The target is the Obg domain of the GTPase Obg from Prochlorococcus marinus. Its site combines residues in strands with neighbouring loops, and offers hydrophobic patches among many charged and polar side chains.

Target sequence: MQFIDQANIILKAGKGGNGIVSFRREKFVPAGGPSGGNGGKGGSIILVADNNLQTLLDFKFNREIFAKDGFKGGPNKRSGASGENTILKVPCGTEVRDVHTGIILGDLTIDKQSLTIAHGGRGGHGNAYYLSNQNRAPESFTEGQEGEIWEVQLELKLL

The starting binder is a nanobody of 122 residues: QVQLQESGGGLVQAGGSLRLSCAASGTVFRLYTLGWYRQAPGKERELVASIGSSGGTNYADSVKGRFTISRDNAKNTVYLQMNSLKPEDTAVYYCAVPRGPADILDSRYVYWGQGTQVTVSS

The predicted pose of the binder on its target:
């Protein structure tokens, strides 16, 4: 078994889901009130310490890690579902450092300890969000926001 | 380390055009959102335009229809085509790589270029 104690990886969290444009259908009303819901949050990337792991070998060959995007909003003001988080297991004693600044983002020392490194993007707003006295039938929505992106060095620090 | 080098600024008459370029190195360019920001004297730095890794664009209301952001991933370069320039567009323009939402200007989350001056005379 090959021992690897350092790996450089890039972590890109999921984009938020878009809001949508939707209107309620009501009897005898040609256009009902705005009902488009907001998009869901994008998935985050979370590192979790695992005392059964002894090497960073898994990261030698898989260096670009993504979480899922959030889902778009639905009718009747339904929010979109959040994107699934991506969980990366690392050995206990793993330090996480920003490659570009050298700043330590965290240190995973205790079994099952977790650290969110890249946060998912916020969901966008649906047209129901824009209802006002000046705009009773809004057709606006926003896109979800991009998730965070981090280039990090993982370093295994043995006792 | 991320390095950003802007070019293309200068002095132009109102109604004219400029094209800003920003070459990036030291990162996996194709995965990042890229942005152009500007700061006029006495004002806060503001987002002008951004382009996501999948090509989605966002523009400040004051520049919609006049400015176009684009990227060339093969050359690690982002561009800002600025048409129909107005004196109000006079500012230092910064190329930037946000690591989070493009409208959040926390220095921990944004890599900045040095800036290039754009001056629009009336």
């Amino acid at each position: 078994m090959q021992f690897i104690d350092q790996a450089n990886i890039i972590l890109k969290a999921g984009k938020g889901g878009n809001g949508i444009v939707s209107f309620r259908r009501e009897k005898f009303v040609p256009a009902g009130g705005p009902s488009g819901g907001n998009g869901g949050k994008g998935g985050s990337i979370i590192l979790v310490a695992d005392n059964n792991l002894q090497t960073l070998l898994d990261f030698k060959f898989n260096r670009e890690i993504f979480a899922k995007d959030g889902f778009k909003g639905g009718p009747n003001k339904r929010s979109g579902a959040s994107g699934e988080n991506t969980i990366l297991k690392v050995p206990c004693g793993t330090e996480v450092r920003d490659v570009h600044t050298g700043i330590i983002l965290g240190d995973l020392t205790i079994d099952k300890q977790s650290l969110t490194i890249a946060h998912g993007g916020r969901g966008g707003h649906g047209n129901a969000y824009y209802l006002s006295n000046q705009n009773r039938a809004p057709e606006s929505f926003t896109e979800g926001q991009e998730g965070e992106i981090w280039e990090v060095q993982l370093e295994l620090k043995l006792l | 380390q991320v390095q950003l080098q802007e070019s293309g600024g200068g002095l132009v008459q109102a109604g004219g055009s400029l094209r800003l370029s920003c070459a990036a190195s030291g990162t996996v360019f194709r995965l990042y959102t890229l942005g152009w920001y500007r700061q006029a004297p006495g004002k806060e730095r503001e987002l002008v335009a951004s382009i996501g890794s999948s090509g989605g664009t966002n523009y400040a209301d004051s520049v919609k229809g006049r400015f176009t952001i684009s990227r060339d991933n093969a050359k690690n370069t982002v561009y800002l085509q600025m048409n129909s320039l107005k004196p109000e567009d006079t500012a230092v323009y910064y190329c930037a790589v946000p690591r989070g939402p493009a409208d959040i200007l926390d220095s921990r989350y944004v890599y900045w270029g040095q800036g290039t001056q754009v001056t629009v005379s009336s």

Numbering runs sequentially along each chain and follows no antibody scheme. All structures here are models, and each effect on binding is predicted by scoring the modelled interface, not measured.

On the target, the strands contribute Ile10, Lys12, Glu64, Phe66, Asp98, Ile149, Trp150 and Glu151, while the loops contribute Lys15, His100, Thr101, Glu143 and Gln145 through Glu148. The starting design serves as the first running best.

The first design, Leu31→Gln + Tyr32→Pro in CDR1, is predicted to weaken binding greatly. Before the change, Leu31 lies against the target's Ile10, Glu64 and Phe66 and makes a backbone hydrogen bond to Lys12. Tyr32 covers target Ile10, Ile149 and Glu151, and hydrogen-bonds to that glutamate. The variant cannot be placed reliably. Removing hydrophobic bulk while constraining the backbone with proline is a plausible cause, but the two effects cannot be separated.

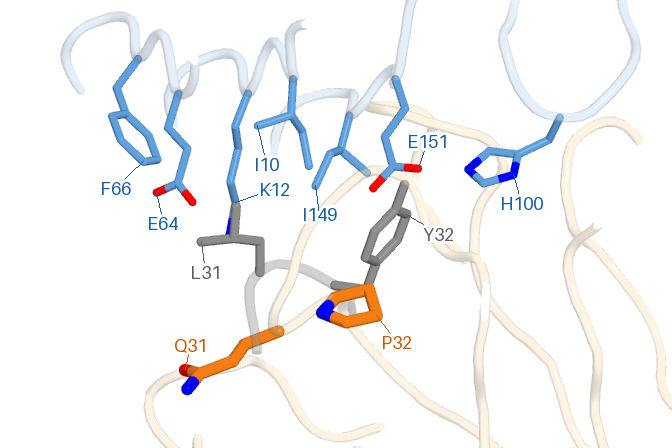
Leu31→Gln + Tyr32→Pro on the earlier pose near target Ile10, Phe66 and Glu151, with old side chains gray, new ones orange and target residues blue. Throughout, dashed lines are the polar contacts of just the one model drawn; some don't hold up in repeat predictions, and the text doesn't count them.

Tyr109→Asp in CDR3 is expected to reduce affinity. The tyrosine rests against target Trp150, whereas the aspartate finds no lasting partner, and the pose moves. Binder Pro101 picks up Trp150 and a backbone bond with Ile149, and binder Asp103 pairs with Lys12, but Arg99 loses its hold on target Asp98 and Ile149. A small charged group appears to be a poor replacement for a ring beside the tryptophan.

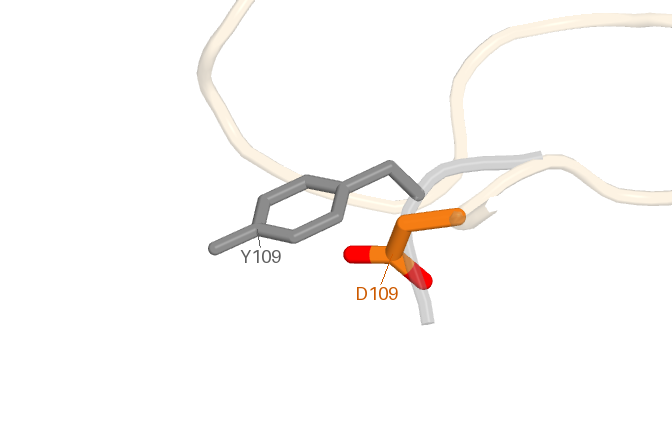
Tyr109→Asp, with the old binder laid onto the new pose and no target residue close enough to draw.

With Leu31→Lys alone, predicted binding is much weaker. The leucine's fit against target Ile10, Glu64 and Phe66 gives way to an uncertain pose. Lysine might in principle pair with Glu64, but it also brings a charge to a hydrophobic patch next to the target's own Lys12, which probably costs more.

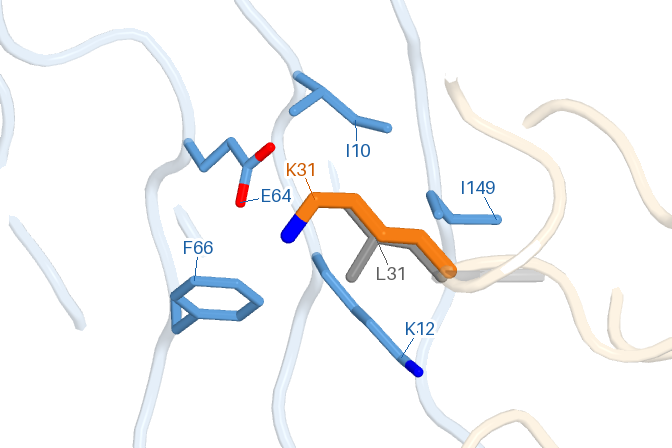
Leu31→Lys on the earlier pose, with target Ile10, Lys12, Glu64 and Phe66.

Leu31→Pro + Tyr32→Phe is far inferior by the score, and again no dependable pose emerges. Proline lacks leucine's reach and has no backbone NH, which could disturb the bond to target Lys12. Phenylalanine keeps the ring but drops the hydroxyl that can bond to Glu151. Either loss may matter.

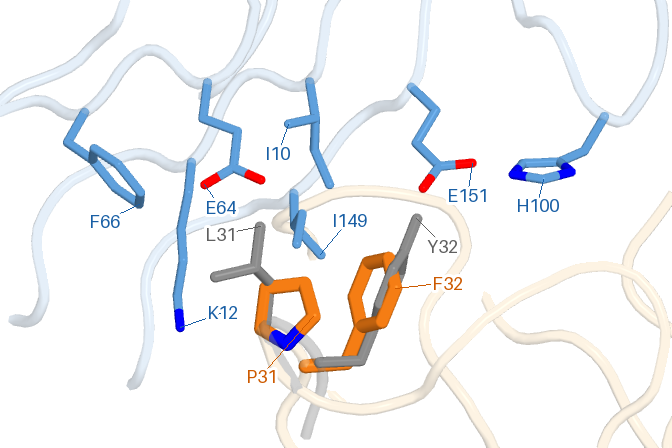
Leu31→Pro + Tyr32→Phe on the earlier pose, with target Lys12, Phe66, Ile149 and Glu151.

Thr27→Ile + Leu31→Asn, both in CDR1, is expected to be a weaker binder. Thr27 had a hydrogen bond to target Glu151, while the isoleucine only grazes His100, and binder Tyr32 loses its bond to Glu151 too. Asn31 still meets target Phe66 and bonds to Glu64, but gives up Ile10 and Lys12. A polar residue close to leucine in size can thus occupy this spot, although the pair as a whole falls short.

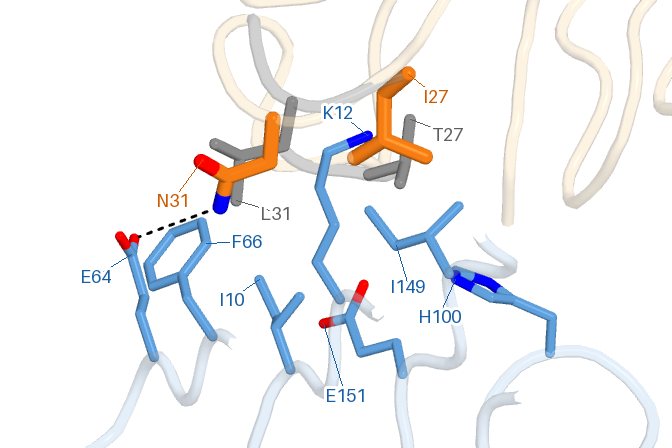
Thr27→Ile + Leu31→Asn, with target Ile10, Glu64, Phe66, His100 and Glu151.

In CDR3, Arg99→Leu is predicted to weaken binding sharply. Arginine forms a salt bridge with target Asp98, lies along Ile149 and Trp150, and pairs backbone to backbone with Ile149. Leucine keeps the backbone pairing and the Trp150 contact but loses the rest. A side chain with no hydrogen-bonding group may be ill suited to this partly polar spot.

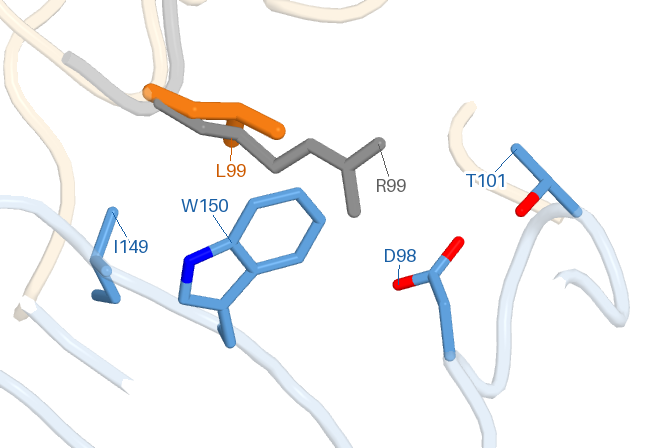
Arg99→Leu, with target Asp98, Ile149 and Trp150.

Arg99→His is expected to enhance affinity and becomes the running best. It too gives up the salt bridge to Asp98, so that bridge is not essential. The histidine settles against target His100, and the following binder residues take over along the target: Gly100 pairs with the Ile149 backbone, Pro101 meets Trp150, and Ala102 makes a backbone bond to Glu148. Binder Thr27 and Tyr32 lose their bonds to Glu151. The compact polar ring may allow CDR3 to seat itself better.

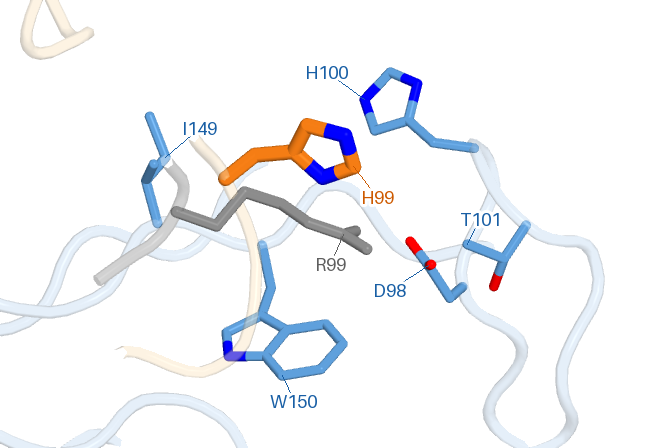
Arg99→His, with target Asp98, His100, Ile149 and Trp150.

Predicted binding is much weaker for Ser53→Tyr + Tyr111→Thr. In the running best, Ser53 of CDR2 bonds to target Glu146 through both backbone and side chain. Tyrosine keeps only the backbone bond and leans on Lys12 and Phe66. In CDR3, Tyr111 both touches and hydrogen-bonds to target His100, whereas threonine makes no persistent contact. Binder Tyr32 regains its Glu151 bond, but this apparently cannot offset the losses, whose individual costs are unknown.

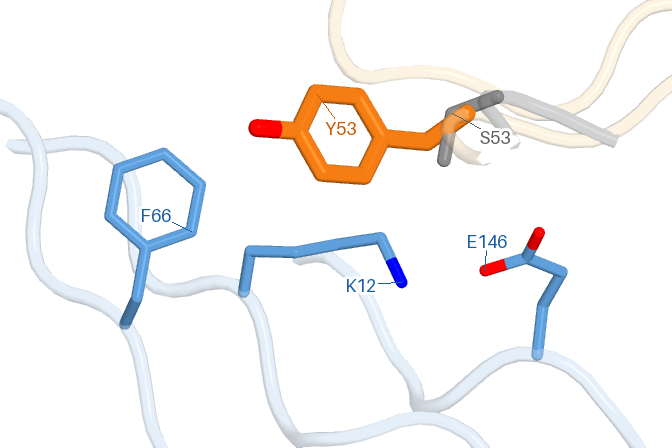
Ser53→Tyr, with target Lys12, Phe66 and Glu146.

Pro98→Leu in CDR3 is superior by the score and joins His99 in the running best. Both residues only brush target Ile149, so direct contact does not explain the gain. Elsewhere, binder Val2 meets target His100 and Tyr32 re-engages Glu151. His99 leaves target His100 for Trp150 and bonds to the Ile149 backbone, while binder Gly100 and Pro101 release those two partners. Removing proline's constraint may let the loop settle differently.

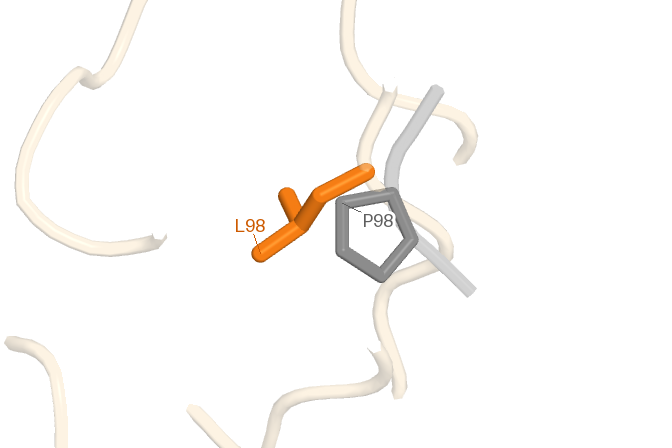
Pro98→Leu, with no target residue near enough to be drawn.

His99→Tyr + Pro101→Gln is expected to reduce affinity substantially. The tyrosine moves to target His100, abandoning the histidine's contacts with Ile149 and Trp150. Pro101 lay against target Gln145, while the glutamine only skims Glu148 and Trp150. Binder Gly100 and Tyr111 gain hydrogen bonds, but Val2, Leu31 and Tyr32 all lose contacts. The larger ring or the loss of proline's stiffness could be displacing the binder.

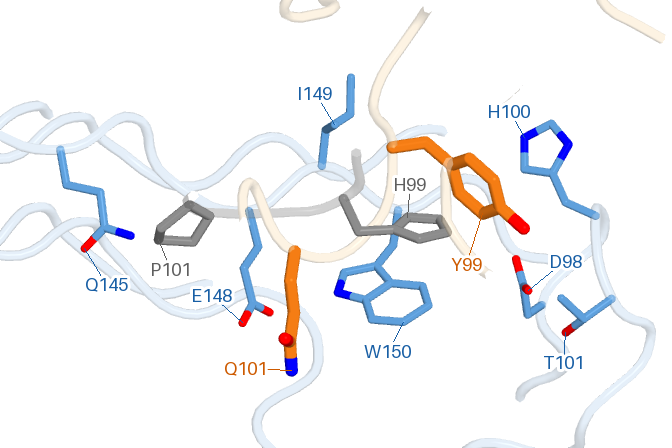
His99→Tyr + Pro101→Gln, with target His100, Gln145, Ile149 and Trp150.

Gly52→Leu in CDR2 + Arg108→Pro in CDR3 is expected to be a far weaker binder. The original residues make only marginal contact, with target Glu146 and Ile103 respectively, yet the variant has no trustworthy pose. Lost contacts hardly account for this. Leucine may crowd the space glycine leaves, or proline may distort CDR3.

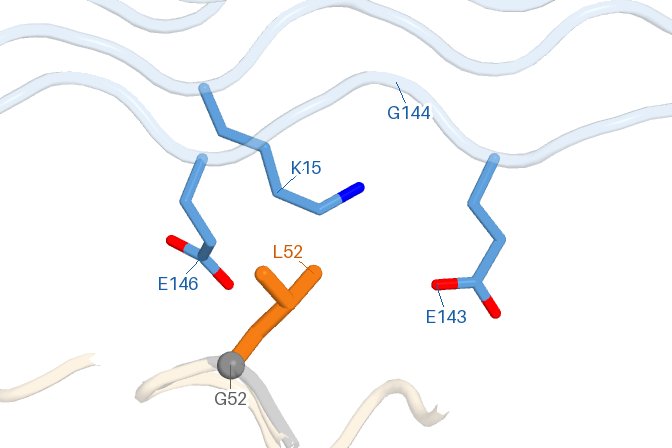
Gly52→Leu on the earlier pose, with target Lys15, Glu143, Gly144 and Glu146.

Asp103→Asn in CDR3 leaves predicted binding essentially unchanged and is not carried forward. The aspartate lies at the fringe of target Gln145, and the asparagine has no consistent partner. The charge here seems to matter little in this pose.

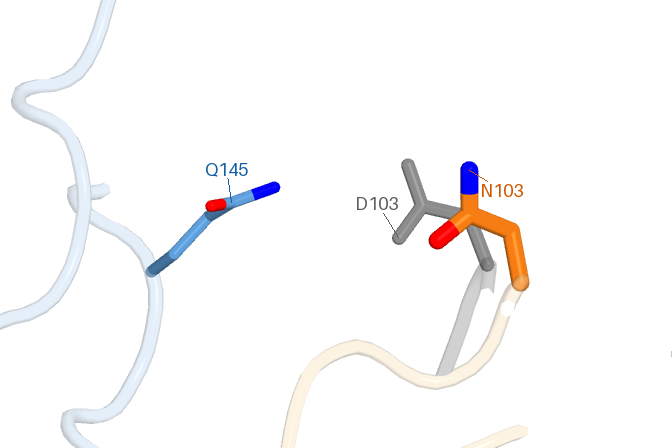
Asp103→Asn, with target Gln145.

His99→Asp is predicted to weaken binding severely. Backbone pairing with target Ile149 survives, but the histidine's additional bond to that backbone and its contact with Trp150 disappear. Binder Arg108 moves in on both residues and Tyr109 reaches target His100, while Val2, Leu31 and Tyr32 lose contacts. Aspartate has no ring to offer the tryptophan, and its charge is probably unwelcome near target Asp98.

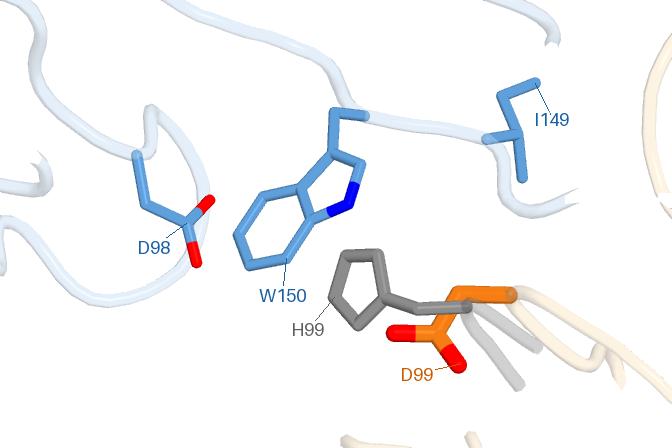
His99→Asp, with target Asp98, Ile149 and Trp150.

Ser54→Val in CDR2 is inferior by the score. Serine sits against target Lys15 and bonds to Glu146 through its backbone and side chain, while valine retains only a glancing contact with Glu146. A small hydroxyl suits this charged loop surface, and a branched hydrocarbon likely cannot fit or bond in the same way.

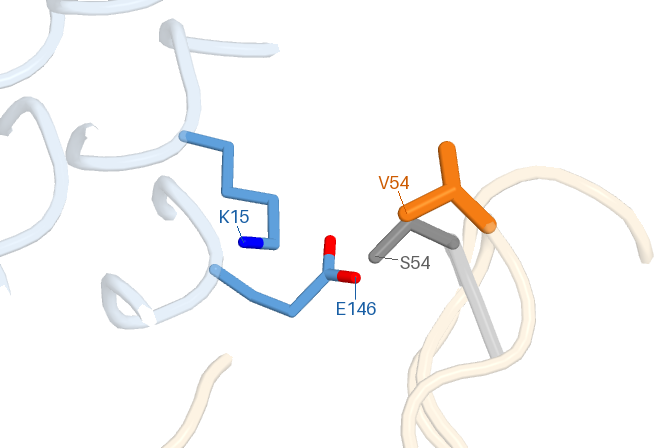
Ser54→Val, with target Lys15 and Glu146.

For Gly26→Leu in CDR1 + Gly56→Ser in CDR2, predicted binding is stronger, and both substitutions enter the running best. Position 26 stays peripheral, with leucine lightly touching target Glu151 as well as His100. At position 56, a faint contact with target Glu143 becomes a hydrogen bond. That bond is the most visible explanation, but neither substitution is tested alone, and replacing glycines may also steady the loops.

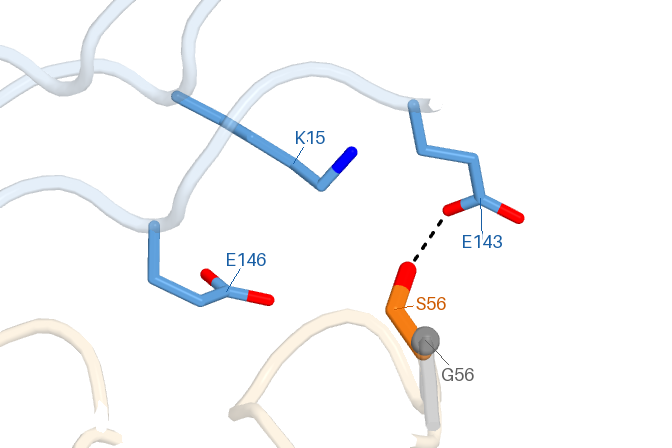
Gly56→Ser, with target Lys15, Glu143 and Glu146.

Arg30→Pro + Tyr32→Ile in CDR1 is expected to reduce affinity greatly. Arg30 forms a salt bridge with target Glu64, and Tyr32 lies over Ile149 and Glu151 while bonding to the latter. Neither new side chain can supply those polar interactions, and the binder's placement becomes uncertain. Proline may also bend the loop unfavorably, so the loss cannot be assigned to one position.

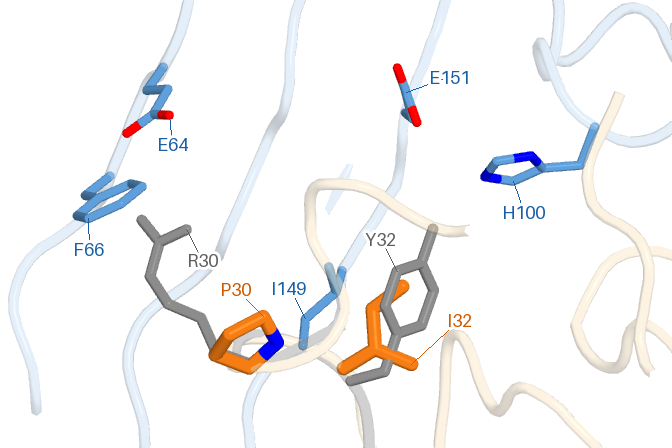
Arg30→Pro + Tyr32→Ile on the earlier pose, with target Glu64, Phe66, Ile149 and Glu151.

The best design overall carries Gly26→Leu + Gly56→Ser + Pro98→Leu + Arg99→His. Its interface is modelled with confidence, and it is expected to be a much stronger binder than the starting nanobody.

Final sequence: QVQLQESGGGLVQAGGSLRLSCAASLTVFRLYTLGWYRQAPGKERELVASIGSSGSTNYADSVKGRFTISRDNAKNTVYLQMNSLKPEDTAVYYCAVLHGPADILDSRYVYWGQGTQVTVSS

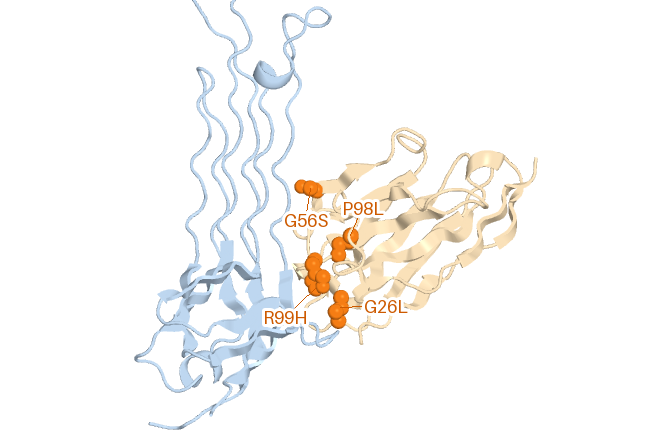
The final complex, with the target pale blue, the binder pale orange and the side chains that differ from the start as orange spheres.

Against this target, the predictions favor a CDR1 that covers the hydrophobic strand surface and engages the glutamates beside it. Leu31 meets target Phe66 and Ile149 and bonds through its backbone to Lys12, Val28 covers Ile10, Arg30 pairs with Glu64, and Tyr32 bonds to Glu151. Every design that alters position 31 or 32 fares worse, though only Lys31 is tested alone. In CDR2, the predictions favor small hydroxyl side chains, with Ser53 and Ser54 facing target Glu146 and Ser56 facing Glu143.

In CDR3, the preferred residues are leucine over proline at 98, histidine at 99 against the target's Ile149 backbone and Trp150, and tyrosine at 109 beside the same tryptophan. Pro101 and Tyr111 complete the modelled interface at target Gln145 and His100, while binder position 103 accepts aspartate or asparagine. The predictions argue against lysine at 31, valine at 54, leucine or aspartate at 99 and aspartate at 109. On the weaker evidence of paired substitutions, they also discourage proline at 30 to 32 or 108, and bulky side chains at 52 or 53.